Target, the bacterial 16S rRNA methyltransferase RsmD: MSKNKKNSVKIIGGQWKRRNVSFLDKEGVRPTLGRVRETLFNWLDQDLTSLSCLDLFAGTGAIGFEALSRNASSCLMVEKDRENCENLTKNKETLGATNATIINSTAESFLKKNNEKFDIIFFDPPFSDTDLVKVLPELIQHLVIGGFIYFESDMKYEGSELKVFKSSRAGQVYFYLLTTS

Starting design, a 73-residue minibinder: SPDTANMTPAEDLALRTAFARETIQMYEDAIAKNIADGSPAGKKEVAYLRGLFAKLQKRSAKVSARLIAEILQ

Here is the predicted structure of the unmutated complex.
Amino acid sequence: MSKNKKNSVKIIGGQWKRRNVSFLDKEGVRPTLGRVRETLFNWLDQDLTSLSCLDLFAGTGAIGFEALSRNASSCLMVEKDRENCENLTKNKETLGATNATIINSTAESFLKKNNEKFDIIFFDPPFSDTDLVKVLPELIQHLVIGGFIYFESDMKYEGSELKVFKSSRAGQVYFYLLTTS
Amino acid sequence: SPDTANMTPAEDLALRTAFARETIQMYEDAIAKNIADGSPAGKKEVAYLRGLFAKLQKRSAKVSARLIAEILQ
Repeated sequence: MSKNKKNSVKIIGGQWKRRNVSFLDKEGVRPTLGRVRETLFNWLDQDLTSLSCLDLFAGTGAIGFEALSRNASSCLMVEKDRENCENLTKNKETLGATNATIINSTAESFLKKNNEKFDIIFFDPPFSDTDLVKVLPELIQHLVIGGFIYFESDMKYEGSELKVFKSSRAGQVYFYLLTTS
Repeated sequence: SPDTANMTPAEDLALRTAFARETIQMYEDAIAKNIADGSPAGKKEVAYLRGLFAKLQKRSAKVSARLIAEILQ
């Protein structure tokens, strides 16, 4: 039995401040912590006006809808689970987020087809899937010059192909803004 | 990698300023390379890069974009 009305996170800032983003009570669905999202958008200087975003593992949509609330010009939300995509669409409609696009696809399949570059890529794969970390350097070709990749993980980033611009931790979660510069 | 939880405002400003300068240099280098290429694809890439760079410079709220605009003045 779904607990949809009791499963929500609040948008922290921007035009939809205090609005709820509902999510399904499903195994493997976890919203990014509020304090992590708050820190991330402090790092991004709060306002994403004119920036295009990719939420490659959209899940609940907490990060992607936060970016749109802070005036990102667009956010492509990639999600492989059809029910999660339907829920993302409902939240999009409720918020009036006309600049959100929900794509029912695996991250790998999306990236193979994609020819667009983004200002910010949110890369928050499931913690249990260490093979997905291998995708991280491939994101460079989908990033504009001066763009950022947000990476969230239960393990430290130790790669050399991307430069750490910002990093922090919240409990057992490590999170980063990475860049090419 | 540095833990930014301990970064002072002065250190943060220095980091962001260095990032802005490096970003400007990367755009200028990429544009120059595609101008030197001279092909139709290179000319298309120059137009694309100039559009992105102009967009980045015009953001009023982003600290890095503001620093970029100031450096270029």

The site on the target combined a nonpolar patch (Val144, Ile145, Phe148, Phe165), an exposed strand around Lys166 and Ser167, and an acidic loop carrying Asp45 and Asp47. The binder covered it with two helices and an N-terminal loop. Every structure and every statement about binding here came from computation, not measurement. Residues below are the binder's unless marked as the target's.

## Step 1

Ser1→Met/Thr23→Val/Ala61→Gly greatly underperformed the start in silico. Ser1 had rested against target Val164 and Ala61 against target Asp47. The variant could not be placed reliably, so its contacts offered no explanation.

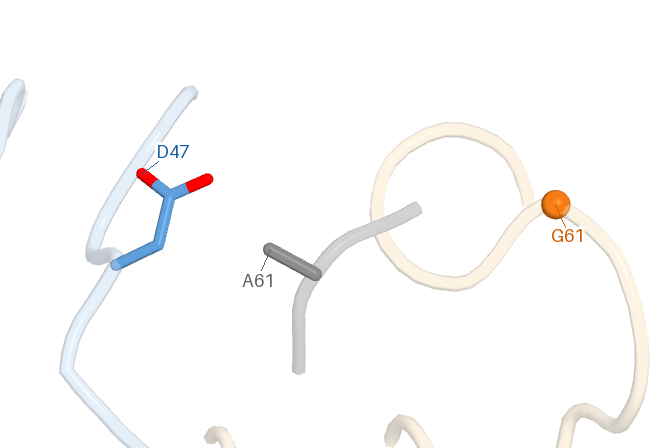
Ala61→Gly overlaid on the earlier pose near target Asp47, with the old side chain gray, the new orange and target residues blue. Only one of the repeated predictions is pictured each time, with dashes for its possible hydrogen bonds; the text goes by what most predictions agree on, which may be fewer bonds.

## Step 2

With Thr4→Phe/Tyr48→Leu, predicted affinity fell sharply. Thr4 had hydrogen-bonded to the backbone of target Ser167, whereas Tyr48 was peripheral. No dependable pose emerged, perhaps because a bulky ring disturbed the pairing with that strand.

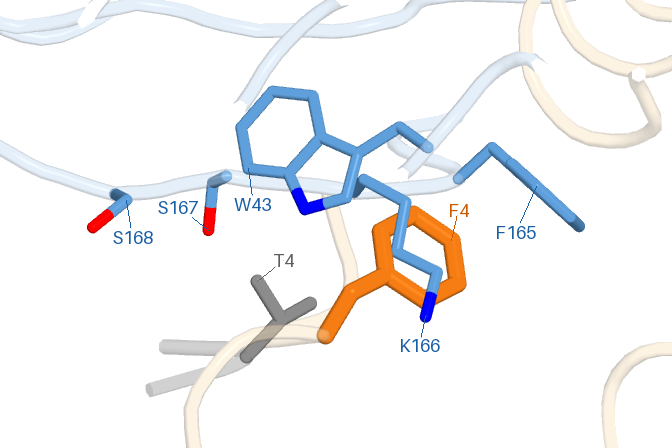
Thr4→Phe on the earlier pose, beside target Lys166 and Ser167.

## Step 3

Asp3→Ile/Tyr48→Trp/Lys55→Ala was predicted to destabilize the complex severely. Only Lys55 had been firmly engaged, bonding to the backbone of target Ser50. With the variant's placement uncertain, the cause remained open.

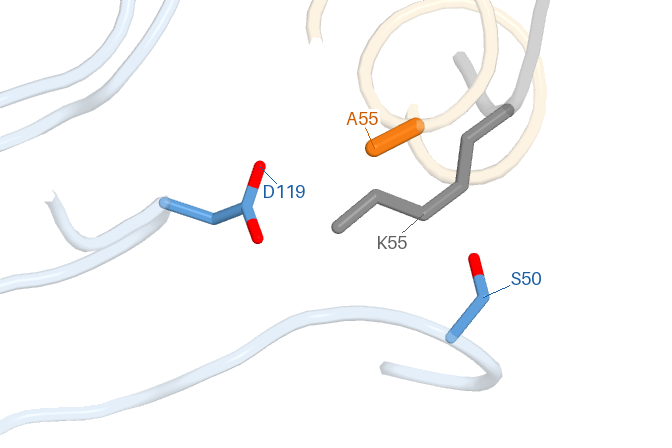
Lys55→Ala on the earlier pose, with target Ser50 and Asp119.

## Step 4

Leu56→Phe/Ala61→Tyr outperformed the start in silico by a wide margin and became the running best. Ala61 had lain against target Asp47, while Tyr61 reached the nonpolar target residues Leu44 and Phe148. Position 56 had no lasting target contact before or after. Elsewhere, Arg16 and Thr23 gained contacts and Glu22 lost its salt bridge to target Lys163. Added burial or altered packing within the binder could have been responsible.

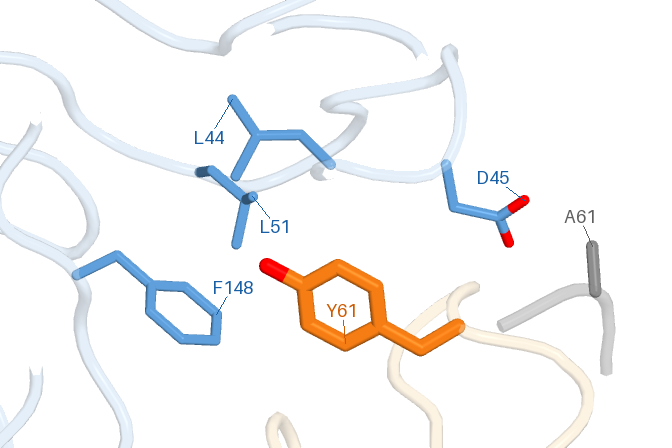
Ala61→Tyr near target Leu44 and Phe148, with the old binder overlaid on the new pose.

## Step 5

Predicted affinity fell below the running best with Glu22→Phe/Thr23→Lys/Lys62→Leu. The binder sat differently: Phe22 left target Ser181 for the surface around target Leu51 and Phe148, Lys23 bonded to the backbone of target Leu44 and Asp47, and Leu62 met target Trp43. Lysine may have fitted poorly where threonine had nestled against target Ile145.

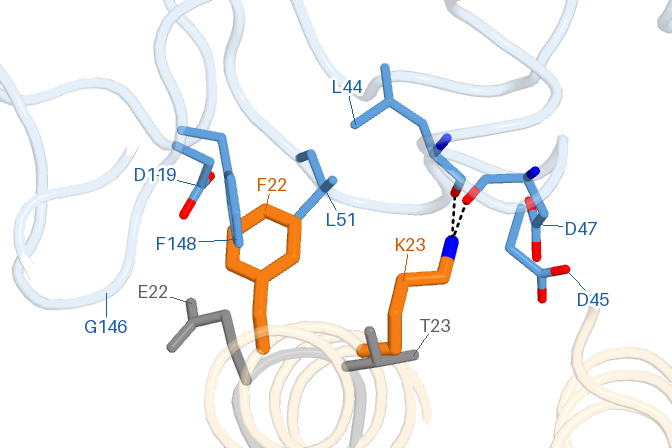
Glu22→Phe/Thr23→Lys near target Leu44, Asp47 and Phe148, with the old binder overlaid on the new pose.

## Step 6

Phe19→Leu/Tyr27→Arg/Ala30→Leu underperformed heavily in silico. Phe19 had sat among target Gly146, Phe148, Phe165 and Thr179, and Tyr27 had held target Ile145 through packing and a hydrogen bond. Removing both rings from the nonpolar patch plausibly explained the lack of a reliable pose.

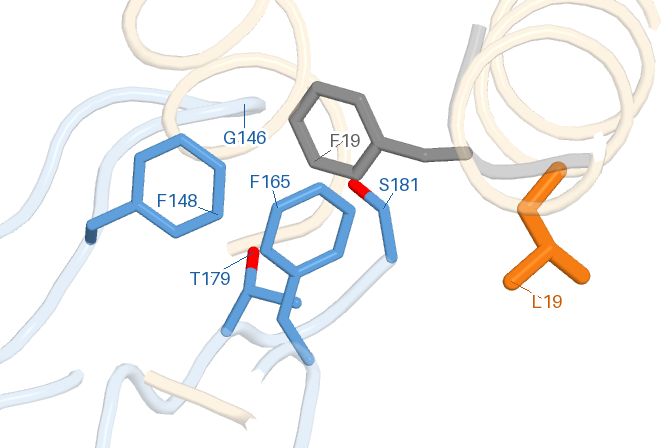
Phe19→Leu on the earlier pose, with target Phe148 and Phe165.

## Step 7

A large drop in predicted affinity followed Leu15→Trp/Tyr27→Leu/Arg59→Phe. Trp15 stayed on target Phe165 but left target Lys166, and Leu27 touched target Ile145 without a hydrogen bond. Phe59 could not replace arginine's bonds to the backbone of target Leu44 and Asp47. The missing donors probably contributed.

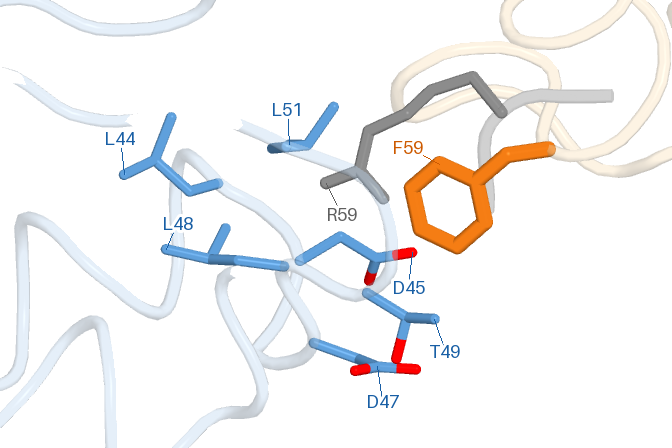
Arg59→Phe with target Leu44, Asp47 and Leu51.

## Step 8

Ser1→Thr/Ala5→Ser/Leu15→Tyr was predicted to destabilize the complex strongly. The loop contacts changed little, but Tyr15 shifted from target Lys166 toward target Val164, and Arg16 lost its bond to target Trp43. As with tryptophan, a large ring at position 15 may have unsettled the helix.

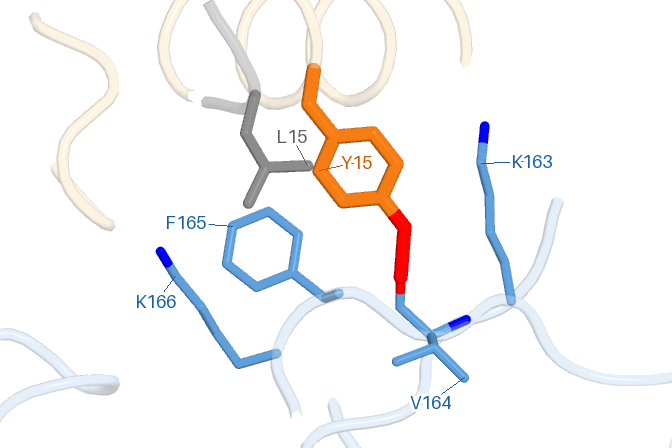
Leu15→Tyr with target Val164, Phe165 and Lys166.

## Step 9

Asp3→Tyr/Arg16→Glu/Glu22→Asp underperformed the running best in silico. Tyr3 gained contact with target Ser168 and Asp22 paired with target Lys163, but Glu16 lost the bond to the backbone of target Trp43 and merely grazed target Phe165. Arginine's reach and hydrogen bonding seemed to outweigh its repulsion from nearby target Lys166.

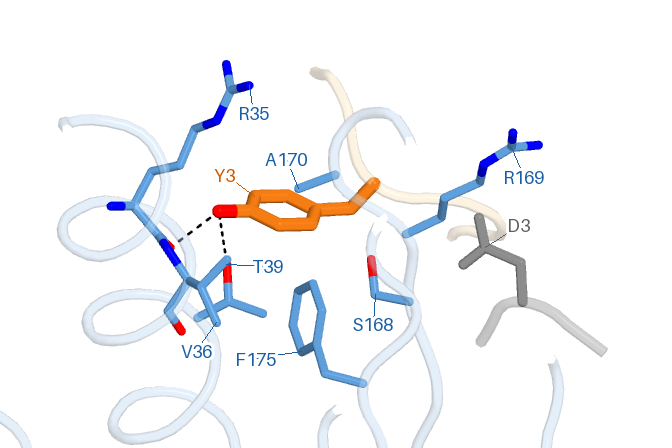
Asp3→Tyr near target Ser168 and Arg169, with the old binder overlaid on the new pose.

## Step 10

Predicted affinity was essentially unchanged by Thr4→Asn/Ala5→Asp/Tyr61→Gly, which was not carried forward. Asn4 preserved the backbone pairing with target Ser167, and Asp5 added a hydrogen bond to target Ser168. Gly61 gave up the contacts with target Leu44 and Phe148, so either these mattered little or the loop compensated.

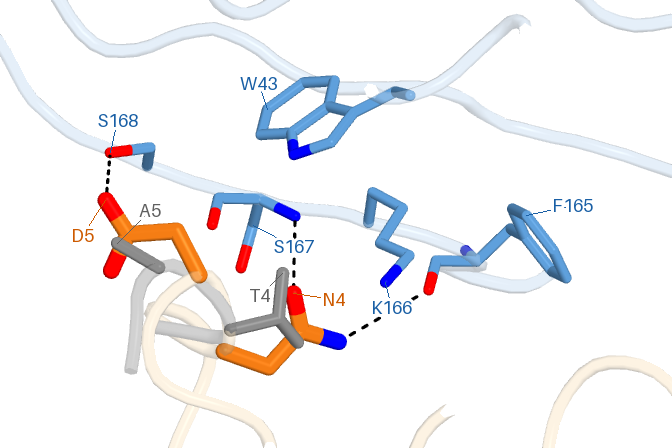
Thr4→Asn/Ala5→Asp with target Lys166, Ser167 and Ser168.

## Step 11

Asp12→Glu/Phe19→Ser/Tyr27→Ile sent predicted affinity far down. Position 12 kept the charge that had paired with target Lys166, but no trustworthy pose was found. Stripping the aromatic cover from the nonpolar patch again seemed the likelier cause.

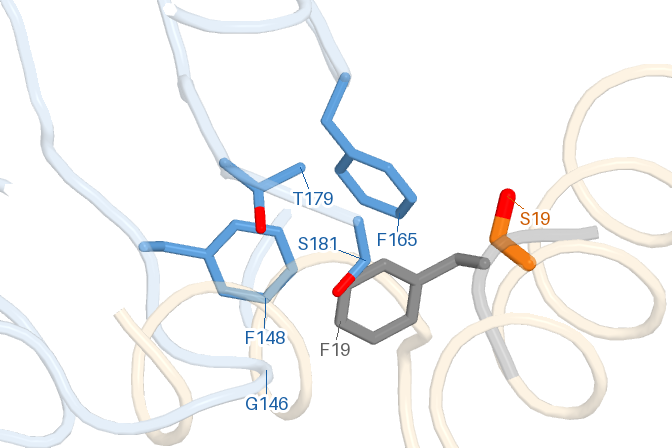
Phe19→Ser on the earlier pose, with target Phe148, Phe165 and Thr179.

## Step 12

Asp3→Lys/Tyr27→His was predicted to destabilize the complex. Position 3 remained marginal. His27 still lay against target Ile145 but made no bond to its backbone, suggesting that tyrosine's longer reach and hydroxyl mattered.

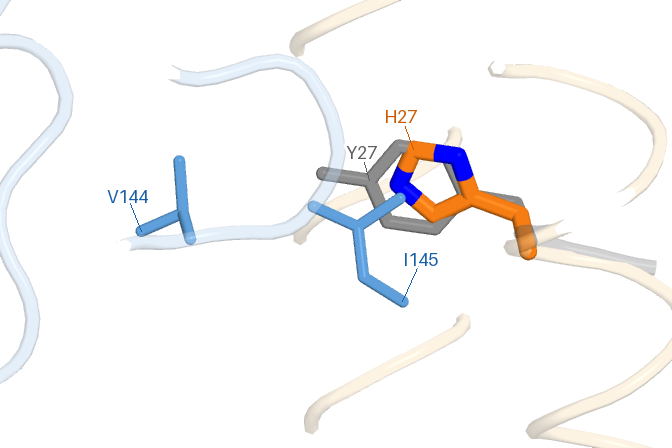
Tyr27→His with target Val144 and Ile145.

## Step 13

In silico, Phe19→Met/Glu22→Asp/Tyr61→Gln underperformed by a large margin. No reliable pose remained. Earlier variants had kept a pose with Asp22 or without Tyr61, which pointed to flexible methionine as a poor replacement for the ring against target Phe148 and Phe165.

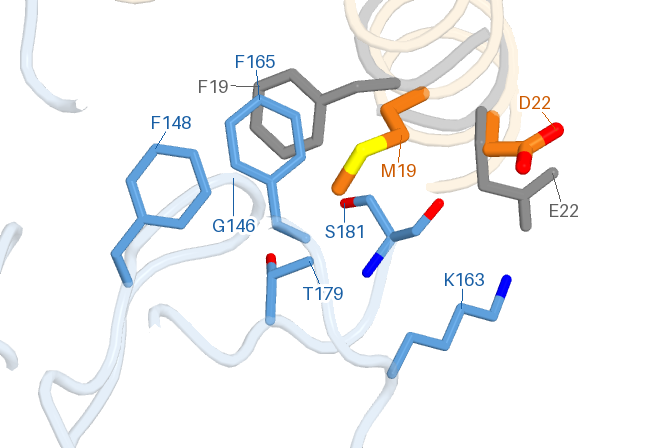
Phe19→Met/Glu22→Asp on the earlier pose, with target Phe148, Lys163 and Phe165.

## Step 14

Glu22→Thr/Lys55→Ser roughly matched the running best in silico and was not kept. Thr22 maintained contact with target Ser181, while Ser55 lost the bond to target Ser50 and the salt bridge to target Asp119. Lys55 thus looked dispensable, and its loss alone was unlikely to explain step 3.

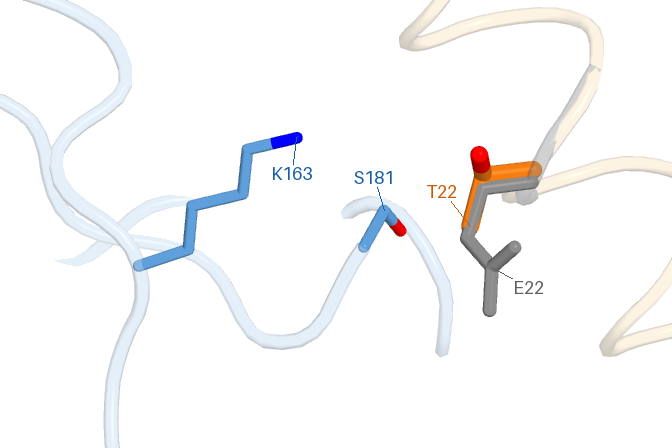
Glu22→Thr with target Lys163 and Ser181.

## Step 15

Predicted affinity fell steeply with Arg16→Phe/Thr23→Tyr/Tyr61→Lys. Phenylalanine could not supply arginine's bond to target Trp43, and tyrosine may have crowded target Ile145 and Gly146. Without a credible pose, neither explanation could be checked.

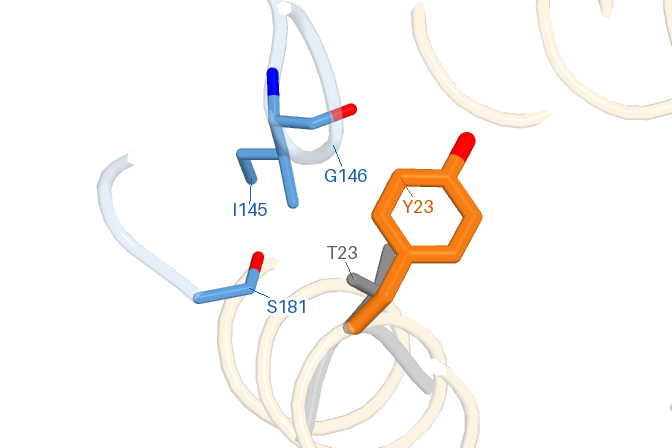
Thr23→Tyr on the earlier pose, with target Ile145, Gly146 and Ser181.

## Step 16

Ala18→Glu/Met26→Lys/Tyr61→Ala was predicted to stabilize the complex and became the running best. Like methionine, Lys26 lay along target Ile145, but it added hydrogen bonds to target Thr180 and Ser181. Neither Glu18 nor Ala61 made lasting target contact. Salt bridges formed from Glu22 to target Lys163 and from Lys62 to target Asp47, while Phe19, Glu22 and Thr23 lost contact with target Ser181. Lysine's nonpolar stem and polar tip plausibly helped, though its effect was not isolated.

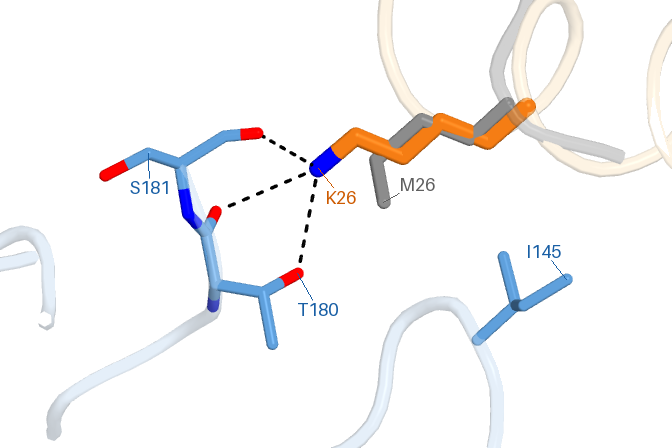
Met26→Lys with target Ile145, Thr180 and Ser181.

## Overall best

The step 16 design ranked highest: SPDTANMTPAEDLALRTEFARETIQKYEDAIAKNIADGSPAGKKEVAYLRGLFAKFQKRSAKVSARLIAEILQ

It differed from the start by Ala18→Glu/Met26→Lys/Leu56→Phe and far outperformed it in silico, with a confidently modelled interface. Position 61 had returned to alanine, hinting that Phe56 contributed to the step 4 gain from within the binder.

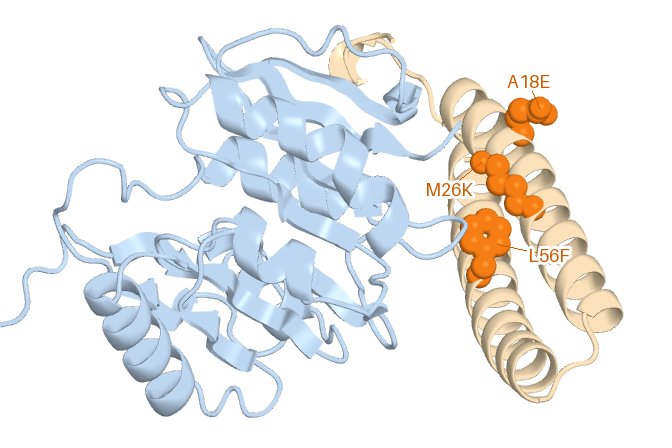
The final complex, with the target pale blue, the binder pale orange and side chains differing from the start as orange spheres.

## What the predictions favored

Because substitutions always came in groups, these preferences were inferred. The first helix appeared to carry the interface, with phenylalanine at 19 on the nonpolar patch, tyrosine at 27 bonding to target Ile145, leucine at 15 and a compact threonine at 23. Long hydrogen-bond donors suited the target's exposed backbone: arginine at 16 and 59, and lysine at 26. A small polar residue at 4 kept the strand pairing, and acids at 12 and 22 met target lysines.

The predictions tolerated some changes at 55 and 61. They disfavored variants that replaced Phe19 or Tyr27, removed Arg16 or Arg59, or put bulky side chains at 4, 15 or 23.